# Fitting a minibinder to a DUF2285 protein

The target is a DUF2285 domain-containing protein from Sphingopyxis, and the sequence used may represent just one of its domains.

Target sequence: MTVTPPPRPENLDFPDTILPYDRANILTYARVLDVAEGRDIIDGRDWREASIIILGCNPDQDEPAARRCWDAHVARARWIISEGLPLFLAGDGKQCER

Its site comprised a helical stretch from R23 to E37, a loop from R39 to R45, the helical pair I53 and I54, and a later surface that included I81, L85, P86, F88 and L89. The binder, 81 residues long, met this site with two helices and their connecting loop.

Starting binder: NRRRRRRRRIIRIIRRIRNAIENFFDIVSSLKQRMAESLYPPRPSPGALRIIRELRETLIIIIRENLEELEEEIEELAEED

Predicted structure:
Amino acid sequence: MTVTPPPRPENLDFPDTILPYDRANILTYARVLDVAEGRDIIDGRDWREASIIILGCNPDQDEPAARRCWDAHVARARWIISEGLPLFLAGDGKQCER
Amino acid sequence: NRRRRRRRRIIRIIRRIRNAIENFFDIVSSLKQRMAESLYPPRPSPGALRIIRELRETLIIIIRENLEELEEEIEELAEED
């Protein structure tokens, strides 16, 4: 069985709840924060290169879309740390790791 | 009956605590495994360590709040004897 990754929310409209996308992308959010807060140990990469590597964006083709995607993930990561963690812990059931 | 309903509430509180603990360890394990499998970056992510720390603090709060609720239910159950 092929496991499809959870989709990103439509139009990057993140709700006040935890999505399957969030559970699958916790490391993504950690890395986005490292770059946004200047803690990327390797080389202090800017958002543009990070959006390619971390989020799979193509800023050379559509820079405004890549920037929106980046900004939305930074905001989401910050919301998760400040308000979303109780929702992560309260969620029902085990996540399938296959 | 009142005693049976109270016992069900007690069980539900215990399940909430267990669920939060299990979710915490599942998330931490998944994060550690993904970092070990990732080629970028080769060092631990400060953001991942921060998420683990904040998640731990959140877990402690959840446990405390549910233990307070549990203590109240146990005291009321004892008074019904």

Nothing here was measured: every structure and outcome is a computed prediction. Each trial altered the working design, the best found up to that point, and was compared with it. Changes always refer to binder residues.

## Trial 1: R43V/E54K

Binder R43, in the loop, rested against target I41, while E54, in helix 2, only grazed target I81 and L85. The R43V/E54K variant's predicted binding paralleled that of the working design, which was retained. V43 found no stable partner, K54 lay against target I81, and binder Y40 lost its hydrogen bond to target D40. Neither original charge appeared essential.

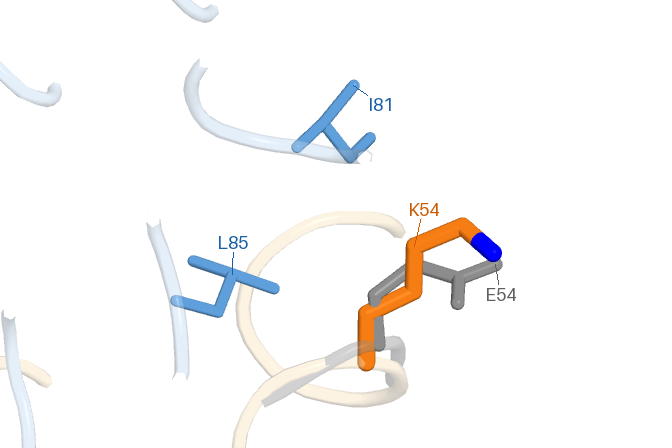
E54K beside target I81 and L85, with the old side chain gray, the new one orange and target residues blue. These views use one predicted model apiece and draw its polar contacts as dashes; a bond that most other predictions lack is treated as absent in the text.

## Trial 2: R34K

Binder R34, in helix 1, touched target A24 and hydrogen-bonded to its backbone. R34K left predicted binding essentially unchanged and was not adopted. Lysine kept the positive charge but leaned on target L27 instead, suggesting that the hydrogen bond was worth little or that the new contact made up for it.

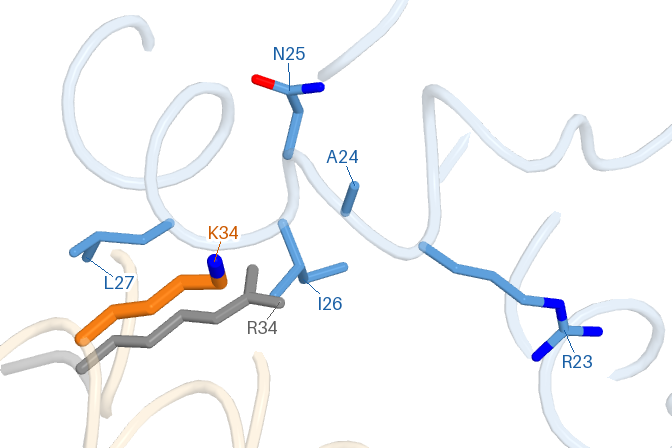
R34K near target A24, I26 and L27.

## Trial 3: L31A/M35L/E54P

In helix 1, binder L31 covered target I26 and L27, and M35 also met target L27. Binder E54 lay at the edge of target I81 and L85. With L31A/M35L/E54P, the binder was predicted to bind far less avidly, and the changes were discarded.

L35 still reached target L27 and P54 met target L85, but A31 had no lasting contact. Lost hydrophobic burial could have contributed, as could proline, which lacks the backbone NH needed for helical hydrogen bonding.

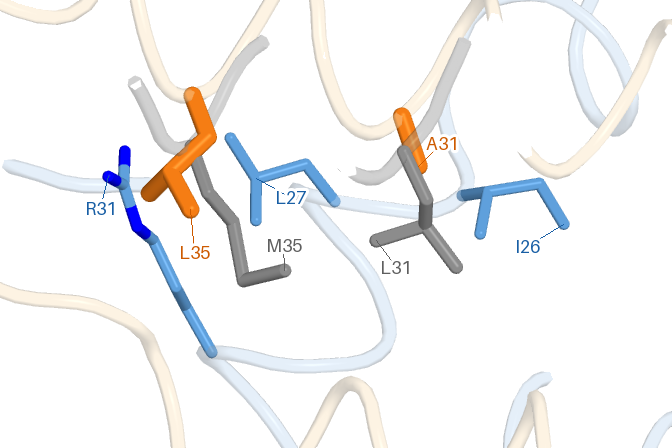
M35L and L31A with target I26, L27 and R31.

## Trial 4: M35E

This change put an acid in place of binder M35, which lay against target L27. With M35E installed, the design was predicted to be an equivalent binder, so methionine stayed. Glutamate preserved the contact, probably through its methylene groups, although binder Y40 lost its hydrogen bond to target D40. Position 35 seemed exposed enough to accept a charge.

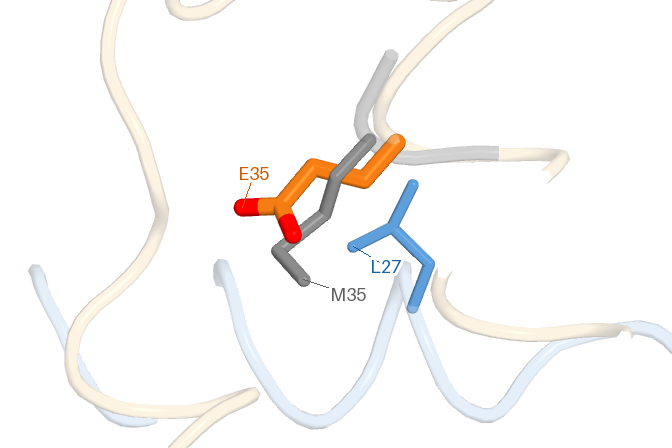
M35E beside target L27.

## Trial 5: G47K/L55W

In helix 2, the backbone of binder G47 hydrogen-bonded to target D34, and L55 nestled against target L85 and L89. The G47K/L55W variant fell far short of the working design in predicted binding and was dropped. Its placement on the target was too uncertain for contacts to be read. Both changes added bulk at close approaches, so crowding was plausible at either.

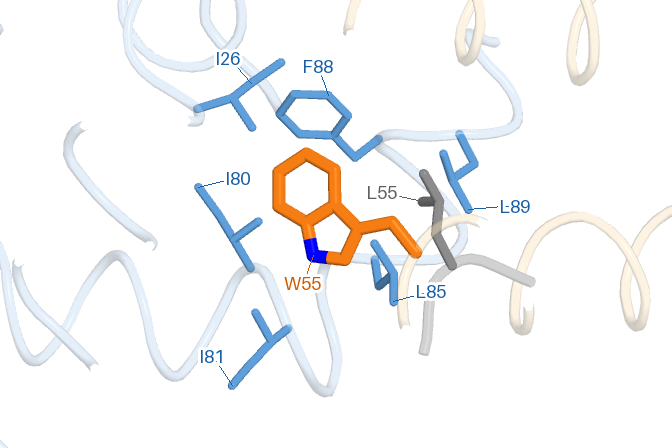
L55W with target I81, L85, F88 and L89.

## Trial 6: N23I/P41S/L55F

Binder N23, in helix 1, touched target L89 and hydrogen-bonded to its backbone. In the loop, binder P41 met target I42, and in helix 2, L55 met target L85 and L89. N23I/P41S/L55F strengthened predicted binding, and the variant became the working design.

I23 and F55 both reached target F88 while keeping hold of target L89, and F55 retained target L85. S41 made only glancing contacts. Fuller coverage of this hydrophobic patch probably outweighed the lost hydrogen bonding, although no single change could be credited.

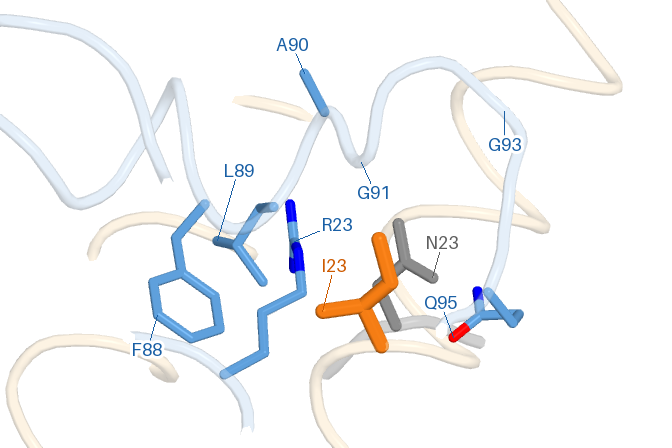
N23I near target F88, L89 and A90.

## Trial 7: F24W/P46K

Binder F24, in helix 1, brushed target L89, and P46, at the start of helix 2, lay against target R39. With F24W/P46K, the binder was expected to bind far less avidly, and neither change was kept.

W24 remained peripheral, while K46 made a backbone hydrogen bond to target D34. Binder M35, S38 and Y40 lost contacts with target L27, R31 and I54, respectively. Removing a proline suited to starting a helix may have unsettled the preceding loop, though the tryptophan could also have been responsible.

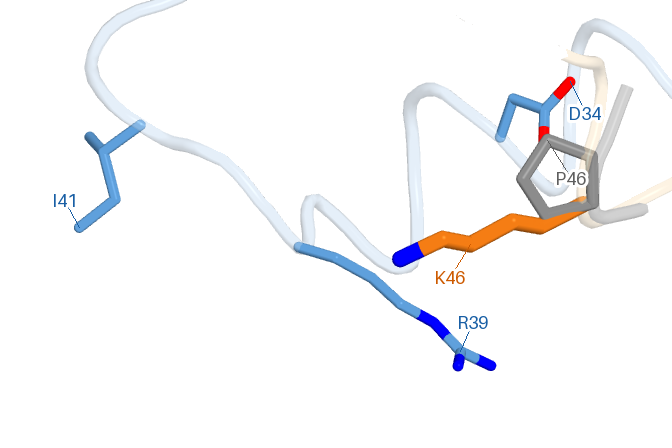
P46K with target D34, R39 and I41.

## Trial 8: R43Y

Binder R43 now only skimmed target I41. With R43Y installed, the model indicated an equivalent binder, and arginine was retained. The tyrosine ring settled against target I41 without evident benefit. Together with the earlier valine, this suggested a permissive position at the rim of the interface.

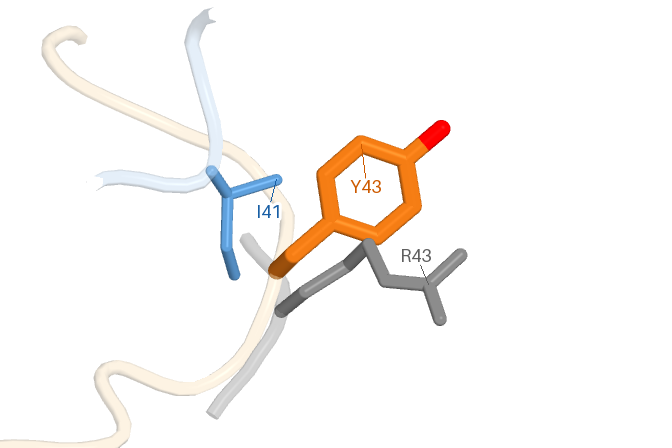
R43Y beside target I41.

## Trial 9: N19H/A48Y/F55M

Binder N19, in helix 1, grazed target L89 and G93, and A48, in helix 2, grazed target A30. Binder F55 engaged target L85, F88 and L89. The N19H/A48Y/F55M variant greatly underperformed the working design in predicted binding and was set aside.

H19 and Y48 made only marginal contacts. M55 kept target L85 and L89 but missed target F88, as did binder I23. Uncovering that ring was a plausible cost, though the accompanying changes prevented a firm assignment.

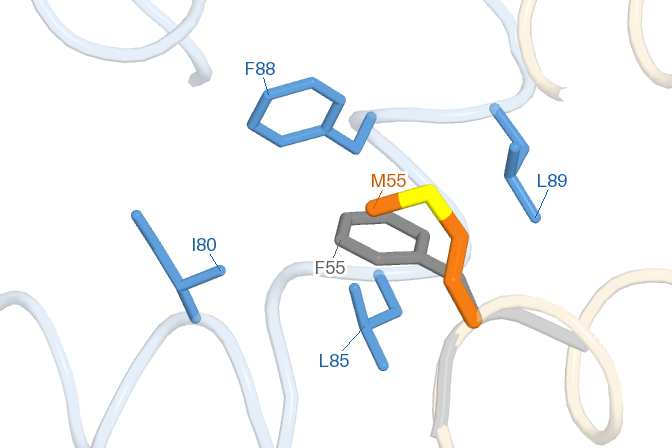
F55M with target L85, F88 and L89.

## Trial 10: E54L

In the working design, binder E54 rested against target L85. E54L strengthened predicted binding and was carried forward. Leucine contacted both target I81 and L85, while binder R50 moved off target I81.

Because this change stood alone, the gain belonged to position 54. A nonpolar side chain with good helix propensity probably suited these aliphatic neighbors better than glutamate or lysine, whose charged ends prefer water.

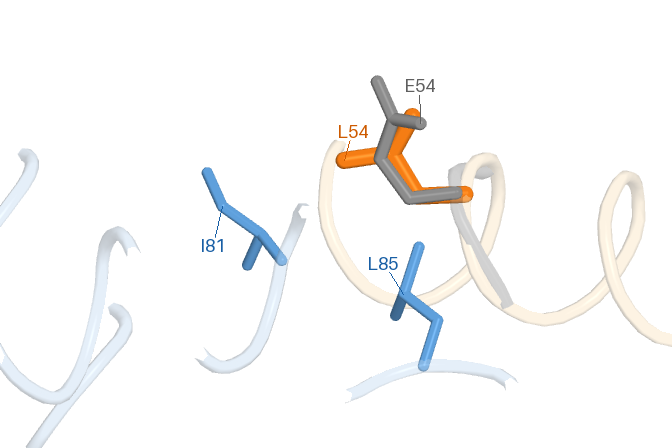
E54L with target I81 and L85.

## Trial 11: L31A

This trial shortened only binder L31, which covered target I26 and L27. With L31A, the binder was predicted to bind less avidly, so leucine stayed. Alanine held neither partner, and binder F55 replaced I51 against target I26. A methyl group was apparently too small to cover this hydrophobic surface, which may also explain part of the loss in trial 3.

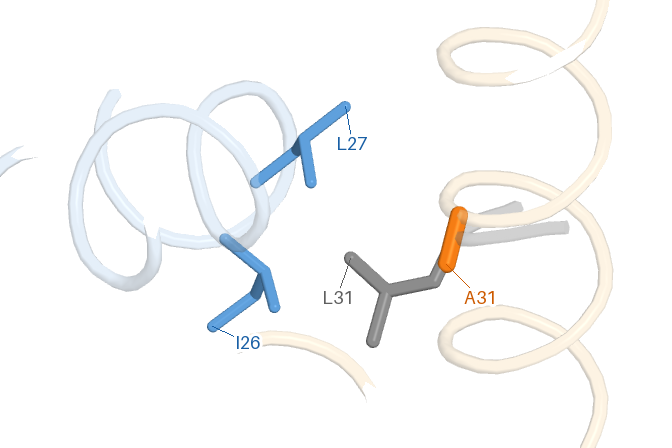
L31A beside target I26 and L27.

## Trial 12: P42V/I51F

Binder P42, in the loop, had no regular partner, whereas I51, in helix 2, sat among target I26, A30 and I81. With P42V/I51F installed, the design was computed to be an equivalent binder and was not taken forward.

V42 brushed target I42. F51 kept the isoleucine's partners and added target Y29, but binder L54 lost target L85 and binder I62 lost target P86. The ring seemed to fit, perhaps at the expense of packing farther along the helix.

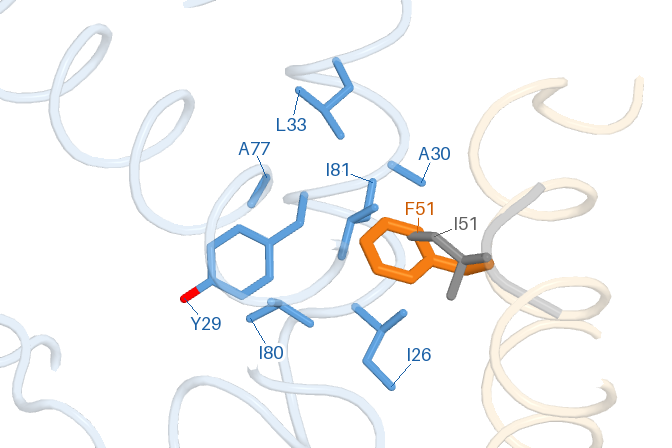
I51F among target I26, Y29, A30 and I81.

## Trial 13: N1S/I27T

Binder N1, at the chain terminus, had no consistent target contact, and I27, in helix 1, lay against target F88. The N1S/I27T variant outperformed the working design in predicted binding and replaced it.

S1 stayed clear of the target, T27 kept target F88, and binder L54 slipped away from target L85. These contacts did not explain the gain. Threonine, β-branched like isoleucine but smaller, may have fitted more easily, although its effect was not separated from that of N1S.

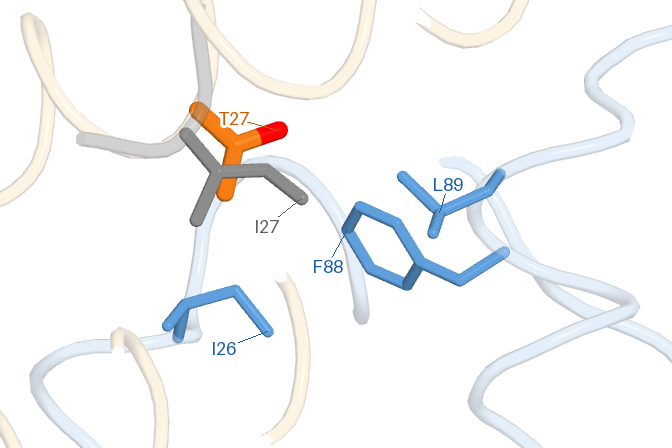
I27T near target I26, F88 and L89.

## Trial 14: I23N/L31I/G47A

Binder I23 contacted target F88 and L89, L31 covered target I26 and L27, and the G47 backbone bonded to target D34. I23N/L31I/G47A weakened predicted binding and was not kept.

N23 regained its hydrogen bond to the backbone of target L89 but lost target F88, and I31 reached only target I26. A47 kept its hydrogen bond and touched target A30, while neighboring binder P46 left target D34. Thinner hydrophobic coverage offered one explanation, and crowding by the added methyl another.

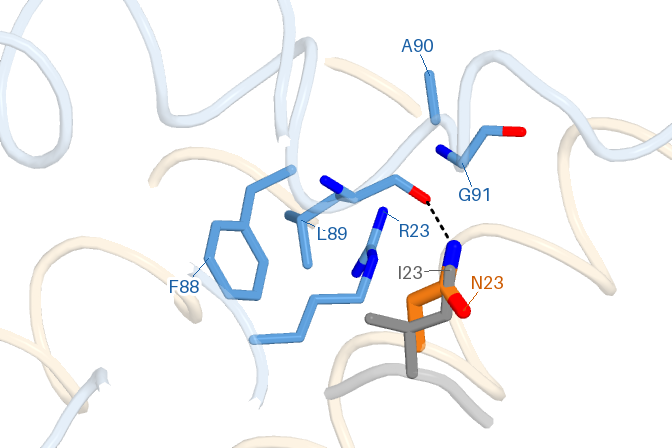
I23N near target F88, L89 and A90.

## Trial 15: A20L/Y40E/L54F

Binder A20, in helix 1, touched target L89, and L54 now only skirted target I81 and L85. In the loop, binder Y40 lay among target R31, D40, R45, I53 and I54, hydrogen-bonding to the aspartate and to target R45. With A20L/Y40E/L54F, the binder was expected to bind far less avidly, and the working design stood.

E40 formed salt bridges with target R31 and R45 and touched target I42, but lost target I53 and I54. L20 met target L89 and F54 met target I81, while binder F55 lost target L89. The salt bridges probably could not replace a buried ring, although either enlarged side chain may also have interfered.

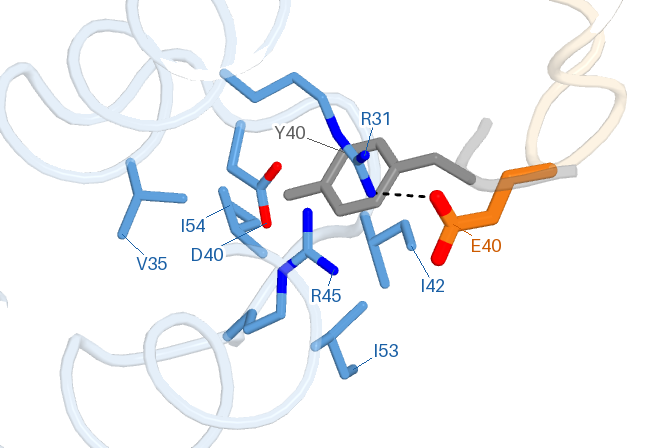
Y40E among target R31, D40, R45, I53 and I54.

## Trial 16: A20L/F24Q/L31I

In helix 1, binder A20 touched target L89, F24 grazed the same residue, and L31 spanned target I26 and L27. With A20L/F24Q/L31I installed, the design was predicted to be a far inferior binder and was abandoned.

L20 and Q24 both pressed against target L89, which binder I62 no longer reached, and I31 again missed target L27. Both A20L and L31I had appeared in earlier weakened variants, so either was suspect. Losing F24 might also have loosened the binder's own packing.

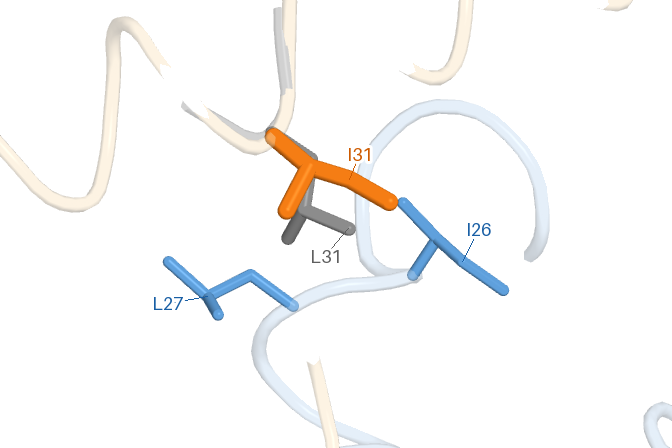
L31I beside target I26 and L27.

## Trial 17: R15M/I51M/L59H

Binder R15, in helix 1, lay against target C96. In helix 2, binder I51 contacted target I26, A30 and I81, and L59 brushed target L89. The R15M/I51M/L59H variant underperformed the working design in predicted binding and was not adopted.

M15 lost touch with the target, M51 exchanged target I26 for Y29, and H59 remained marginal. Binder A20 and I23 also lost target L89 and F88, respectively, suggesting a shift of helix 1 that could not be traced to one change.

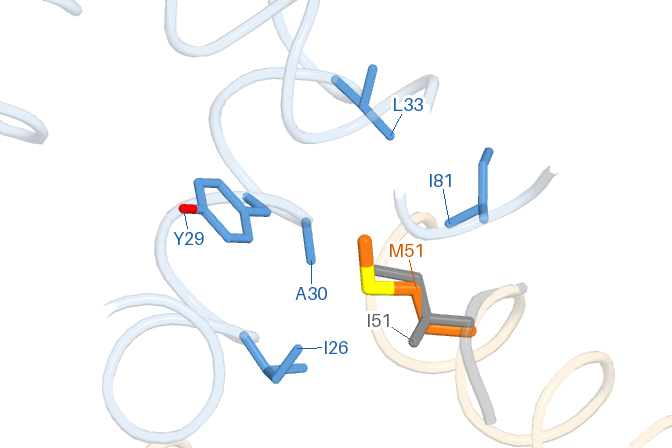
I51M among target I26, Y29, A30 and I81.

## Trial 18: T27I/R34Q

Binder T27 rested against target F88, while R34 now only skimmed target A24 and L27. T27I/R34Q weakened predicted binding, so both original residues stayed.

I27 contacted target I26 as well as F88, and Q34 met target L27, but binder A20 lost target L89 and I23 lost target F88. The larger isoleucine may have displaced its neighbors, consistent with trial 13. Removing the positive charge at position 34, which lysine had preserved, could also have mattered.

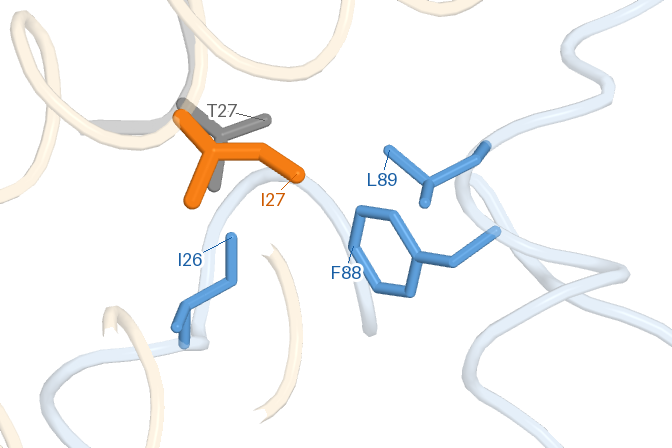
T27I near target I26, F88 and L89.

## Trial 19: T27D/T58Y

Binder T27 touched target F88, and T58, in helix 2, fitted against target L85, P86 and L89. With T27D/T58Y, the binder was predicted to bind less avidly, and the pair was not retained.

D27 formed a salt bridge with target R23, but neither it nor binder I23 contacted target F88. Y58 hydrogen-bonded to the backbone of target S82 and kept target L85 and P86, while losing target L89. The new polar interactions apparently did not repay the lost hydrophobic packing.

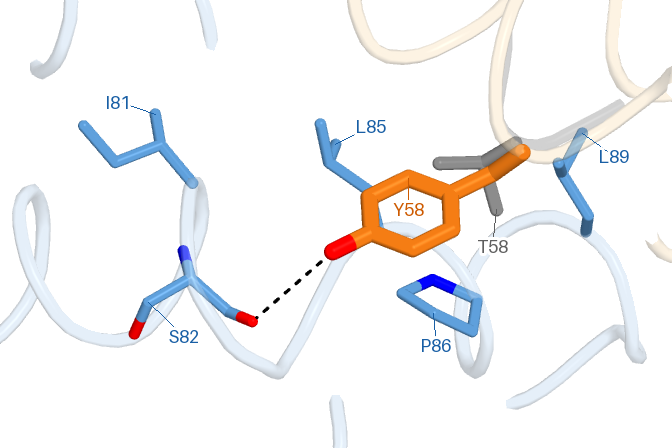
T58Y with target S82, L85, P86 and L89.

## The resulting design

The best design overall came from trial 13 and carried N1S/N23I/I27T/P41S/E54L/L55F relative to the start. Its predicted binding was far better than that of the starting binder, and its interface was modelled with confidence.

Final binder: SRRRRRRRRIIRIIRRIRNAIEIFFDTVSSLKQRMAESLYSPRPSPGALRIIRLFRETLIIIIRENLEELEEEIEELAEED

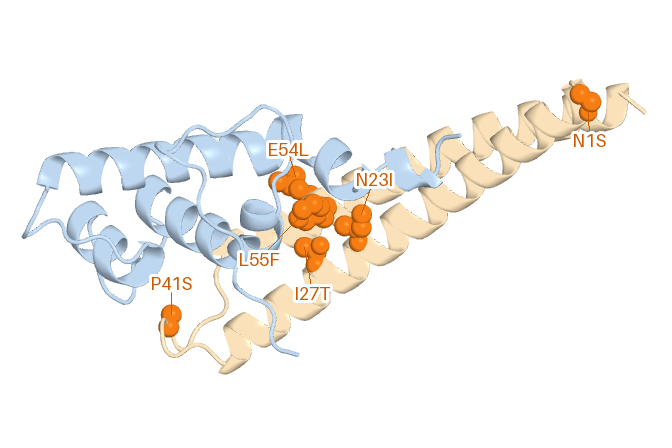
The whole final complex, with the target pale blue, the binder pale orange and side chains that differ from the start as orange spheres.

## What this target asks of a binder

The predictions favored close, largely nonpolar coverage of target L85, F88 and L89, supplied by binder I23 and F55 with support from A20, T27, T58 and I62. Compact, uncharged threonine seemed to suit position 27. The clearest evidence, from single changes, favored leucine over glutamate at binder position 54, near target I81 and L85, and leucine over alanine at position 31, against target I26 and L27. Binder position 51 accepted either isoleucine or phenylalanine against target A30 and I81.

Around the loop, the favored designs kept binder Y40 between the target's arginines and isoleucines, S38 bonded to target R31, and S45, P46 and G47 close to target D34. Binder R50 formed a salt bridge with target E37. Binder positions 35 and 43 tolerated varied chemistry, and position 34 accepted lysine.

The predictions disfavored variants with added bulk at binder positions 20 or 47, tryptophan at 55, isoleucine at 31, proline within helix 2 at 54, or lysine in place of P46, although each was tested only alongside other changes. They also disfavored designs that gained salt bridges or hydrogen bonds while giving up hydrophobic contact, particularly with target F88.